# Nanobody mutations against a PqqD family protein

The target is a PqqD family protein from a Paludibacteraceae bacterium.

Target sequence: MKIRIKSDIALSKTGFVFNPQTGESFSLNPMGSEIFCLLRDGFSTEEVVKIITDRFDVSAHSFSTDLDDFVAMLRRYELTDEA

Starting nanobody, numbered sequentially: QVQLVESGGGVVQTGDSLMLSCTVSGHTSSTDAVGWFRQTPRKQREFVAAIRWSGGSTIYGNSVKGRFTVSRDNAKNMVYLRMNSLKPEDTAVYFCAVAVERSFGLITISPYDYWGQGTQVTVSS

Backbone model:
């Protein structure tokens, strides 16, 4: 699944995210920042799962569930271009 | 129930320094960071600075880097924003806010859900 991150969302190198349309602000840990960048760069959720599970000792099923929850959070805070 | 109270705002001259304080009560183990934000007449809220609750690492917005310092006094549950070399562009209502950690496995996202009422800073030319 491909996630469209809004083009005006700012991400700092320390994981700070700002949505200028809503005024919402977030901190991401290093993992969250990496995943956010992968999604913004056009990787699908399936590609992100492969990238992360190749680097960490986690099951694809477990991580895929966590990634779905993270994406749902991004949508709830209006960081994506679809509801 | 996190509560935040800002203080220390006022009217100063270009080039002056000012220190804002934020009293943070009711924080929990899920408290990730305290941030400073400002709102100008242009209506867009701007990130100023933040300090992580654990470990004390800091981050600064580009427009204030090198001029402002965020710090924390653990014993007093206080967060400070020292503002040096103030400019008229720094005129705003300043808010402190708390980001609370949400984790999904290895992924952590910490939205700023708790806000103070703000303190006015006015920098005259």
């Amino acid at each position: 699944m491909k996630i469209r991150i809004k083009s005006d969302i700012a991400l700092s190198k320390t994981g700070f995210v700002f949505n200028p349309q809503t005024g919402e602000s977030f901190s991401l840990n290093p993992m969250g920042s990496e995943i956010f960048c992968l999604l913004r760069d056009g990787f699908s959720t399936e590609e992100v799962v492969k990238i992360i599970t190749d680097r960490f000792d986690v099951s694809a099923h477990s991580f895929s569930t966590d990634l779905d929850d993270f994406v749902a959070m991004l949508r709830r805070y209006e960081l994506t271009d679809e509801a | 129930q996190v509560q935040l109270v800002e203080s220390g705002g006022g009217v100063v001259q270009t080039g002056d320094s000012l220190m804002l304080s934020c009293t943070v009560s009711g924080h929990t183990s899920s408290t990730d960071a305290v941030g400073w934000f400002r709102q100008t007449p242009r209506k867009q809220r701007e990130f100023v600075a933040a300090i992580r609750w654990s470990g004390g690492s800091t981050i600064y917005g580009n427009s204030v880097k090198g001029r402002f310092t965020v710090s924390r006094d653990n014993a007093k549950n206080m967060v400070y924003l020292r503002m040096n070399s103030l400019k008229p562009e720094d005129t705003a209502v300043y808010f402190c806010a708390v980001a609370v950690e949400r984790s999904f496995g290895l992924i952590t996202i910490s939205p700023y859900d708790y806000w103070g009422q703000g303190t006015q800073v006015t920098v005259s030319s």

The structures and effects described here are a model's predictions, unverified by experiment.

## Round 1: S to Y at position 103, L to S at 106, T to L at 108

The starting nanobody is our first template. In its CDR3 loop, S103 has no steady contact, L106 lies against target M31, F56 and V58, and both L106 and T108 hydrogen-bond to target N29. Do these mutations damage the interface?

Result: Yes, predicted binding suffers greatly. The model cannot place the variant confidently, and no single mutation can be blamed.

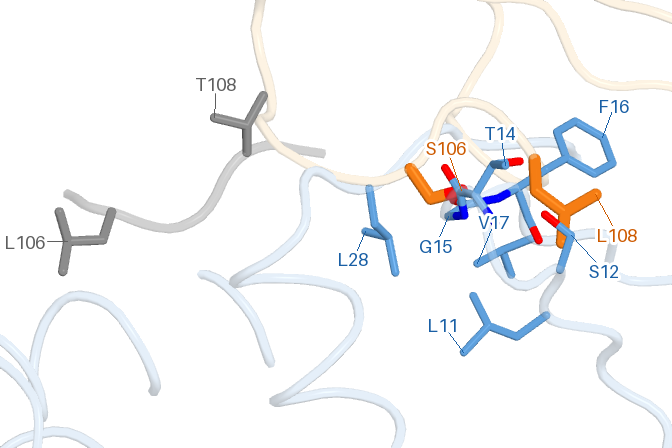
T to L at 108 and L to S at 106, overlaid on the template's pose near target T14, F16 and L28, with old side chains gray, new ones orange and target residues blue. Each close-up shows one of several predicted models, with close polar atoms joined by dashes; the text follows the consensus of the predictions, so the two can differ.

## Round 2: I to Y at position 59, S to T at 110, P to Y at 111

I59, in CDR2, touches target T14. In CDR3, S110 pairs backbones with target S27, and P111 rests on target F26, M73 and Y77. Is this combination likely to harm binding?

Result: Yes, likely very harmful. No reliable pose emerges; the larger side chains may crowd the interface.

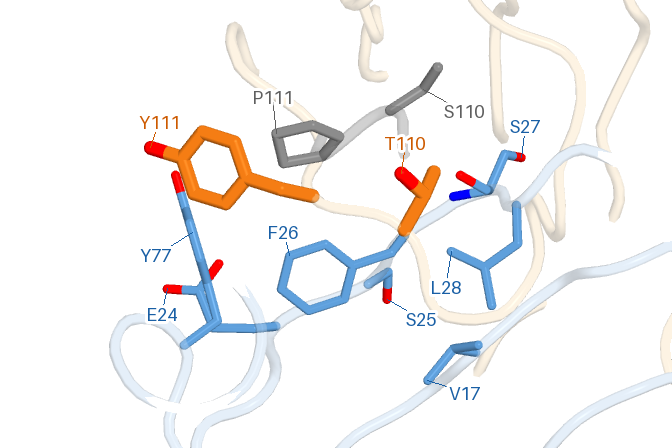
P to Y at 111 and S to T at 110, overlaid on the template's pose near target F26, S27 and Y77.

## Round 3: G to T at position 105, D to E at 113

In CDR3, G105 grazes target D66, and D113 sits near the like-charged target E24. Would this variant bind better or worse than the template?

Result: Far worse, the model predicts, with no dependable pose. The loop may need glycine's flexibility, and glutamate keeps the unfavorable charge.

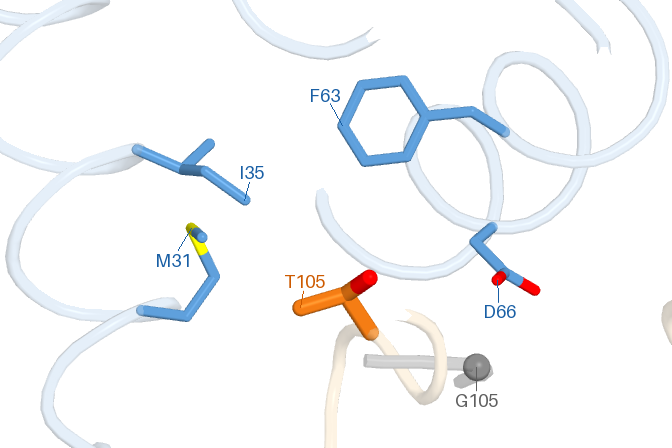
G to T at 105, with target F63 and D66.

## Round 4: A to L at position 33

A33, in CDR1, makes no lasting target contact. Does leucine damage the interface?

Result: No, it likely benefits binding, and this becomes the template. L33 just reaches target S27 and may fill space at the interface's edge, though so light a contact explains little.

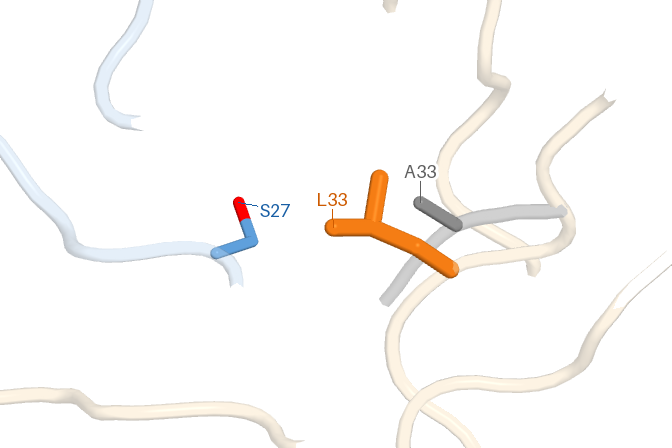
A to L at 33, with target S27.

## Round 5: Y to R at position 112

Y112, in CDR3, pairs backbones with target S25 and packs against S25 and F26. Is arginine likely to be harmful?

Result: Yes, likely severely so, and the pose becomes uncertain. Arginine could form the same backbone bond, so the loss probably reflects the missing aromatic ring or the added charge.

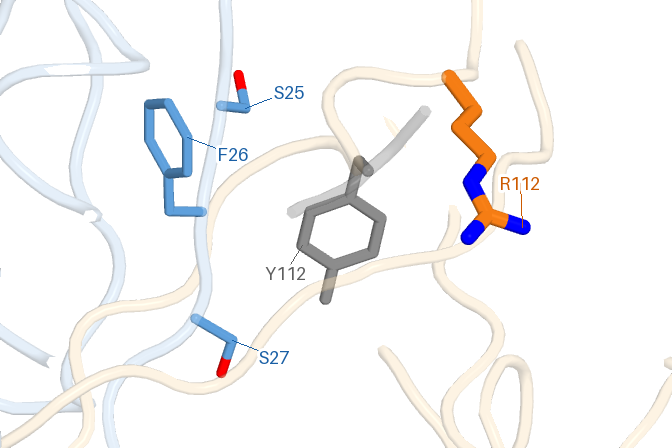
Y to R at 112, overlaid on the template's pose beside target S25, F26 and S27.

## Round 6: T to I at position 31, T to L at 108

T31, in CDR1, has no steady contact, while T108 nestles against target N29 and hydrogen-bonds to it through the backbone. Would this pair bind better or worse?

Result: Much worse in the prediction, with no convincing pose. Leucine at 108, shared with round 1, is the suspect: it may fit poorly where the backbones meet.

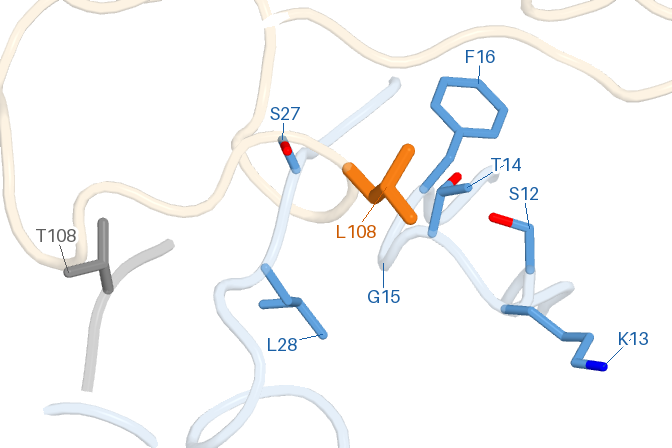
T to L at 108, overlaid on the template's pose near target T14, S27 and L28.

## Round 7: T to I at position 31, L to S at 106, D to S at 113

T31 lacks steady contacts. L106 touches target M31 and V58 and bonds to N29 through its backbone. D113 hydrogen-bonds to target Y77 but lies near E24. Do these mutations damage the interface?

Result: No, binding likely benefits, and all three enter the template. S106 keeps only the backbone bond, while I31 and S113 make no steady contact. Binder F37 loses target S25, and binder I109 loses target M73. Relief of repulsion from E24 may outweigh these losses, though no mutation is isolated. Tolerance of I31 and S106 also strengthens the case against leucine at 108.

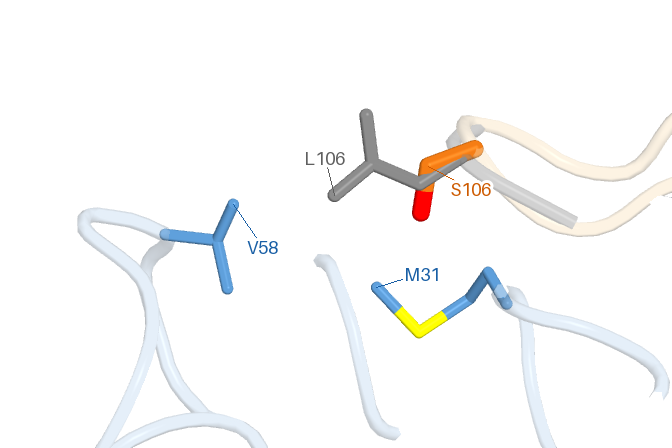
L to S at 106, with target M31 and V58.

## Round 8: R to Y at position 102, Y to S at 112

R102, in CDR3, brushes target Y77. Y112 lies along target S25, F26 and S27. Is this pair likely to harm binding?

Result: Yes, likely very harmful, and no trustworthy pose is found. As in round 5, removing the ring at 112 is a plausible cause.

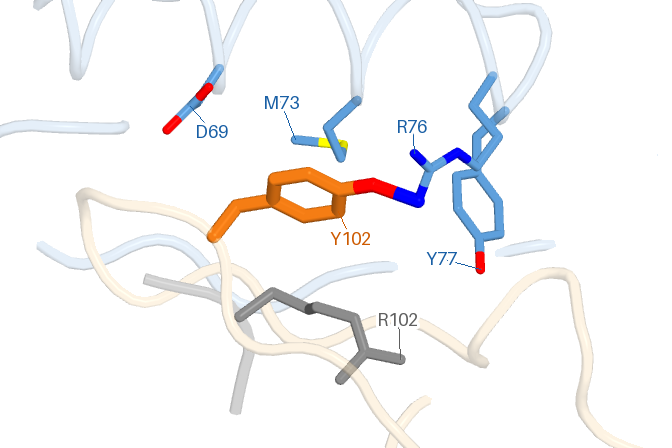
R to Y at 102, with target M73, R76 and Y77.

## Round 9: I to S at position 59, R to Y at 102

I59 rests on target T14, and R102 only skims target Y77. Would this variant bind better or worse?

Result: Better, by prediction, so it becomes the template. S59 still touches T14, and Y102 settles on target M73. Binder F37 and I109 regain their lost contacts, while T108 gives up a hydrogen bond to target N29 and Y112 leaves target S27. An uncharged ring plausibly suits methionine, although either mutation could supply the gain. Round 8's loss now points more firmly to serine at 112.

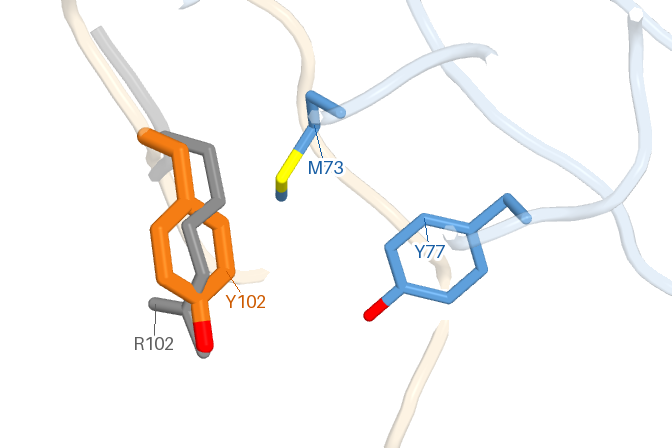
R to Y at 102, with target M73 and Y77.

## Round 10: F to Y at position 104

F104, in CDR3, lies across target D66, D69, F70 and M73 on a helix. Does tyrosine damage the interface?

Result: No, binding likely holds about level, and the template stays. Y104 touches the same residues, suggesting that the ring does the work and the hydroxyl adds little.

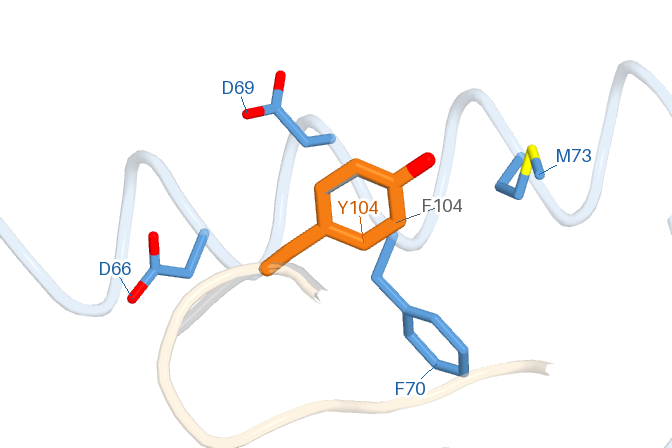
F to Y at 104, with target D66, D69, F70 and M73.

## Round 11: F to V at position 104, I to L at 107, Y to H at 112

F104 covers that helix, CDR3's I107 sits among target I35, F63, D66 and F70, and Y112 meets target F16, S25 and F26. Are these mutations likely to be harmful?

Result: Yes, likely to a large degree, leaving no credible pose. Shrinking or reshaping several packing side chains probably loosens the fit, but their shares cannot be separated.

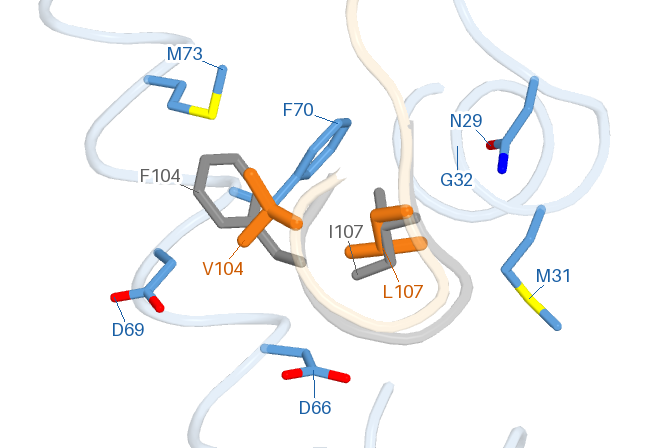
I to L at 107 and F to V at 104, with target D66, F70 and M73.

## Round 12: Y to R at position 102, S to N at 106, P to E at 111

Y102 touches target M73, S106 bonds to target N29 through its backbone, and P111 rests on target F26 and Y77. Better or worse than the template?

Result: Predicted binding is far worse. These contacts survive, N106 reaches target M31, and binder T108 regains a bond to N29. However, R102 now sits near target R76 and E111 near target E24, so like charges probably repel. Earlier templates tolerated R102, making E111 the stronger suspect.

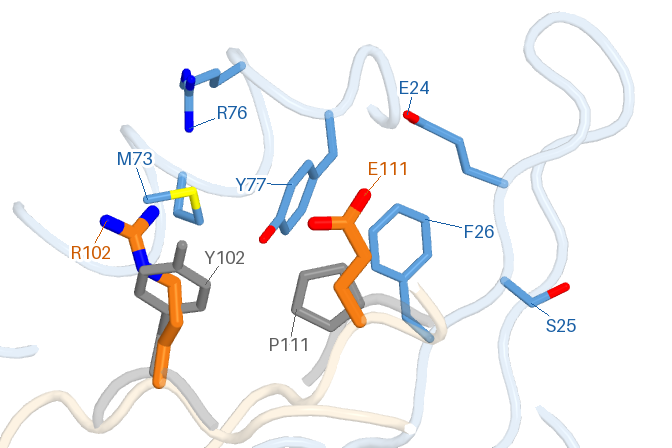
P to E at 111 and Y to R at 102, with target E24, F26, M73 and R76.

## Round 13: S to Q at position 59

S59 sits against target T14. Does glutamine damage the interface?

Result: No, predicted binding is about the same, and the template keeps serine. Q59 makes only glancing contact with T14, suggesting that this contact contributes little.

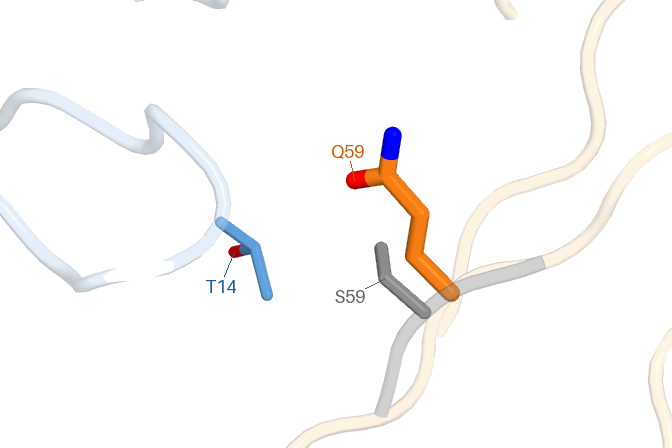
S to Q at 59, with target T14.

## Round 14: L to I at position 33, G to L at 105, Y to K at 112

L33 grazes target S27, G105 grazes target D66, and Y112 packs against target F16, S25 and F26. Is this set likely to harm binding?

Result: Yes, likely badly, and the model settles on no clear pose. Replacing either G105 or Y112 has accompanied large losses before, so both are plausible causes.

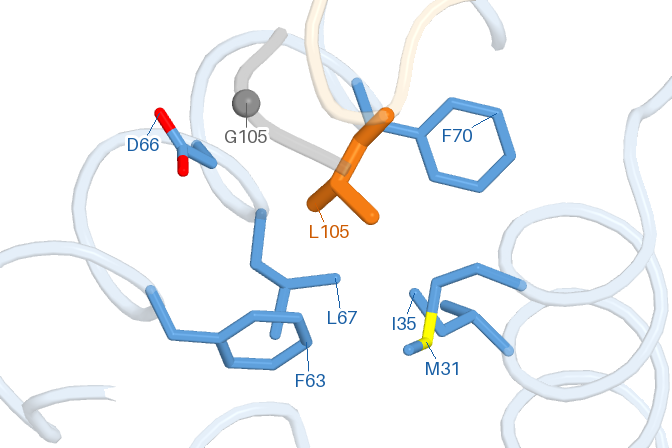
G to L at 105, overlaid on the template's pose near target F63, D66 and F70.

## Round 15: L to M at position 33, T to V at 108, I to Y at 109

L33 lightly touches target S27, and T108 pairs backbones with target N29. I109, in CDR3, fits among target F26, L28, F70 and M73. Would the variant bind better or worse?

Result: Far worse, as modelled. M33 and V108 preserve their contacts, but Y109 retains only M73, which binder Y102 no longer touches. Tyrosine is probably too large and polar for this hydrophobic pocket.

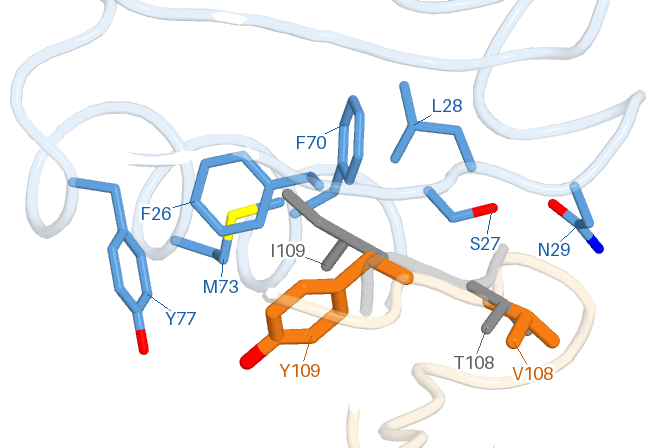
I to Y at 109 and T to V at 108, with target F26, L28, N29 and F70.

## Round 16: L to A at position 33, F to Y at 104, I to F at 107

L33 brushes target S27, F104 spans target D66, D69, F70 and M73, and I107 meets target I35, F63, D66 and F70. Do these mutations damage the interface?

Result: Yes, binding likely suffers heavily. F107 additionally reaches target M31 and L67, and binder R52 and T108 gain hydrogen bonds to the target backbone. Yet A33 loses S27, Y104 loses D66, and binder Y102 loses M73. Tyrosine at 104 was neutral alone, so the likelier causes are undoing round 4 and a bulky F107 shifting the loop.

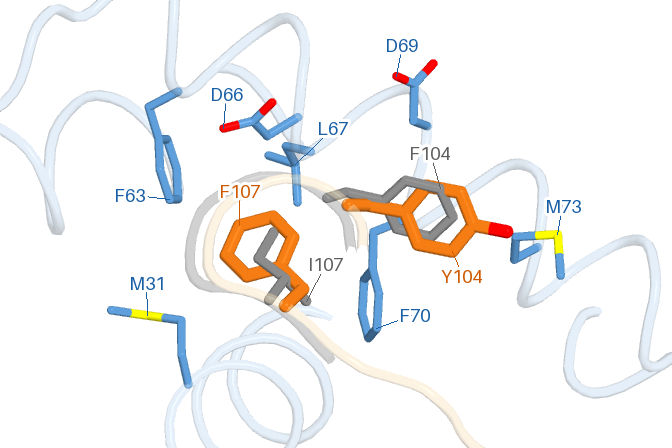
I to F at 107 and F to Y at 104, with target M31, F63, L67 and F70.

## What the predictions favor

The best design is the round 9 template, with a confidently modelled interface and far better predicted binding than the start. It carries I31, L33, S59, Y102, S106 and S113.

Final sequence: QVQLVESGGGVVQTGDSLMLSCTVSGHTSSIDLVGWFRQTPRKQREFVAAIRWSGGSTSYGNSVKGRFTVSRDNAKNMVYLRMNSLKPEDTAVYFCAVAVEYSFGSITISPYSYWGQGTQVTVSS

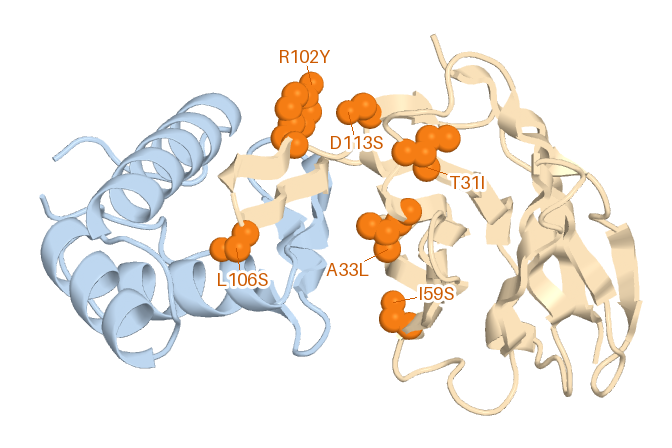
The final complex, with the target pale blue, the binder pale orange and side chains that differ from the start as orange spheres.

CDR3 carries most of the interface. Its backbone at 108, 110 and 112 pairs with target N29, S27 and S25, while framework F37, Q44 and F47 cover target F16, F18 and S25.

The predictions favor isoleucine at 107 and 109 for the hydrophobic surface around target F70, an aromatic ring at 104, and tyrosine at 112 against target F16 and F26. They also favor leucine at 33 and, on evidence from combined mutations, tyrosine at 102, glycine at 105, threonine at 108 and proline at 111. Positions 59 and 106 accept serine.

They argue against replacing Y112, leucine at 108, bulky rings at 107 or 109, and acidic residues at 111 or 113 near target E24.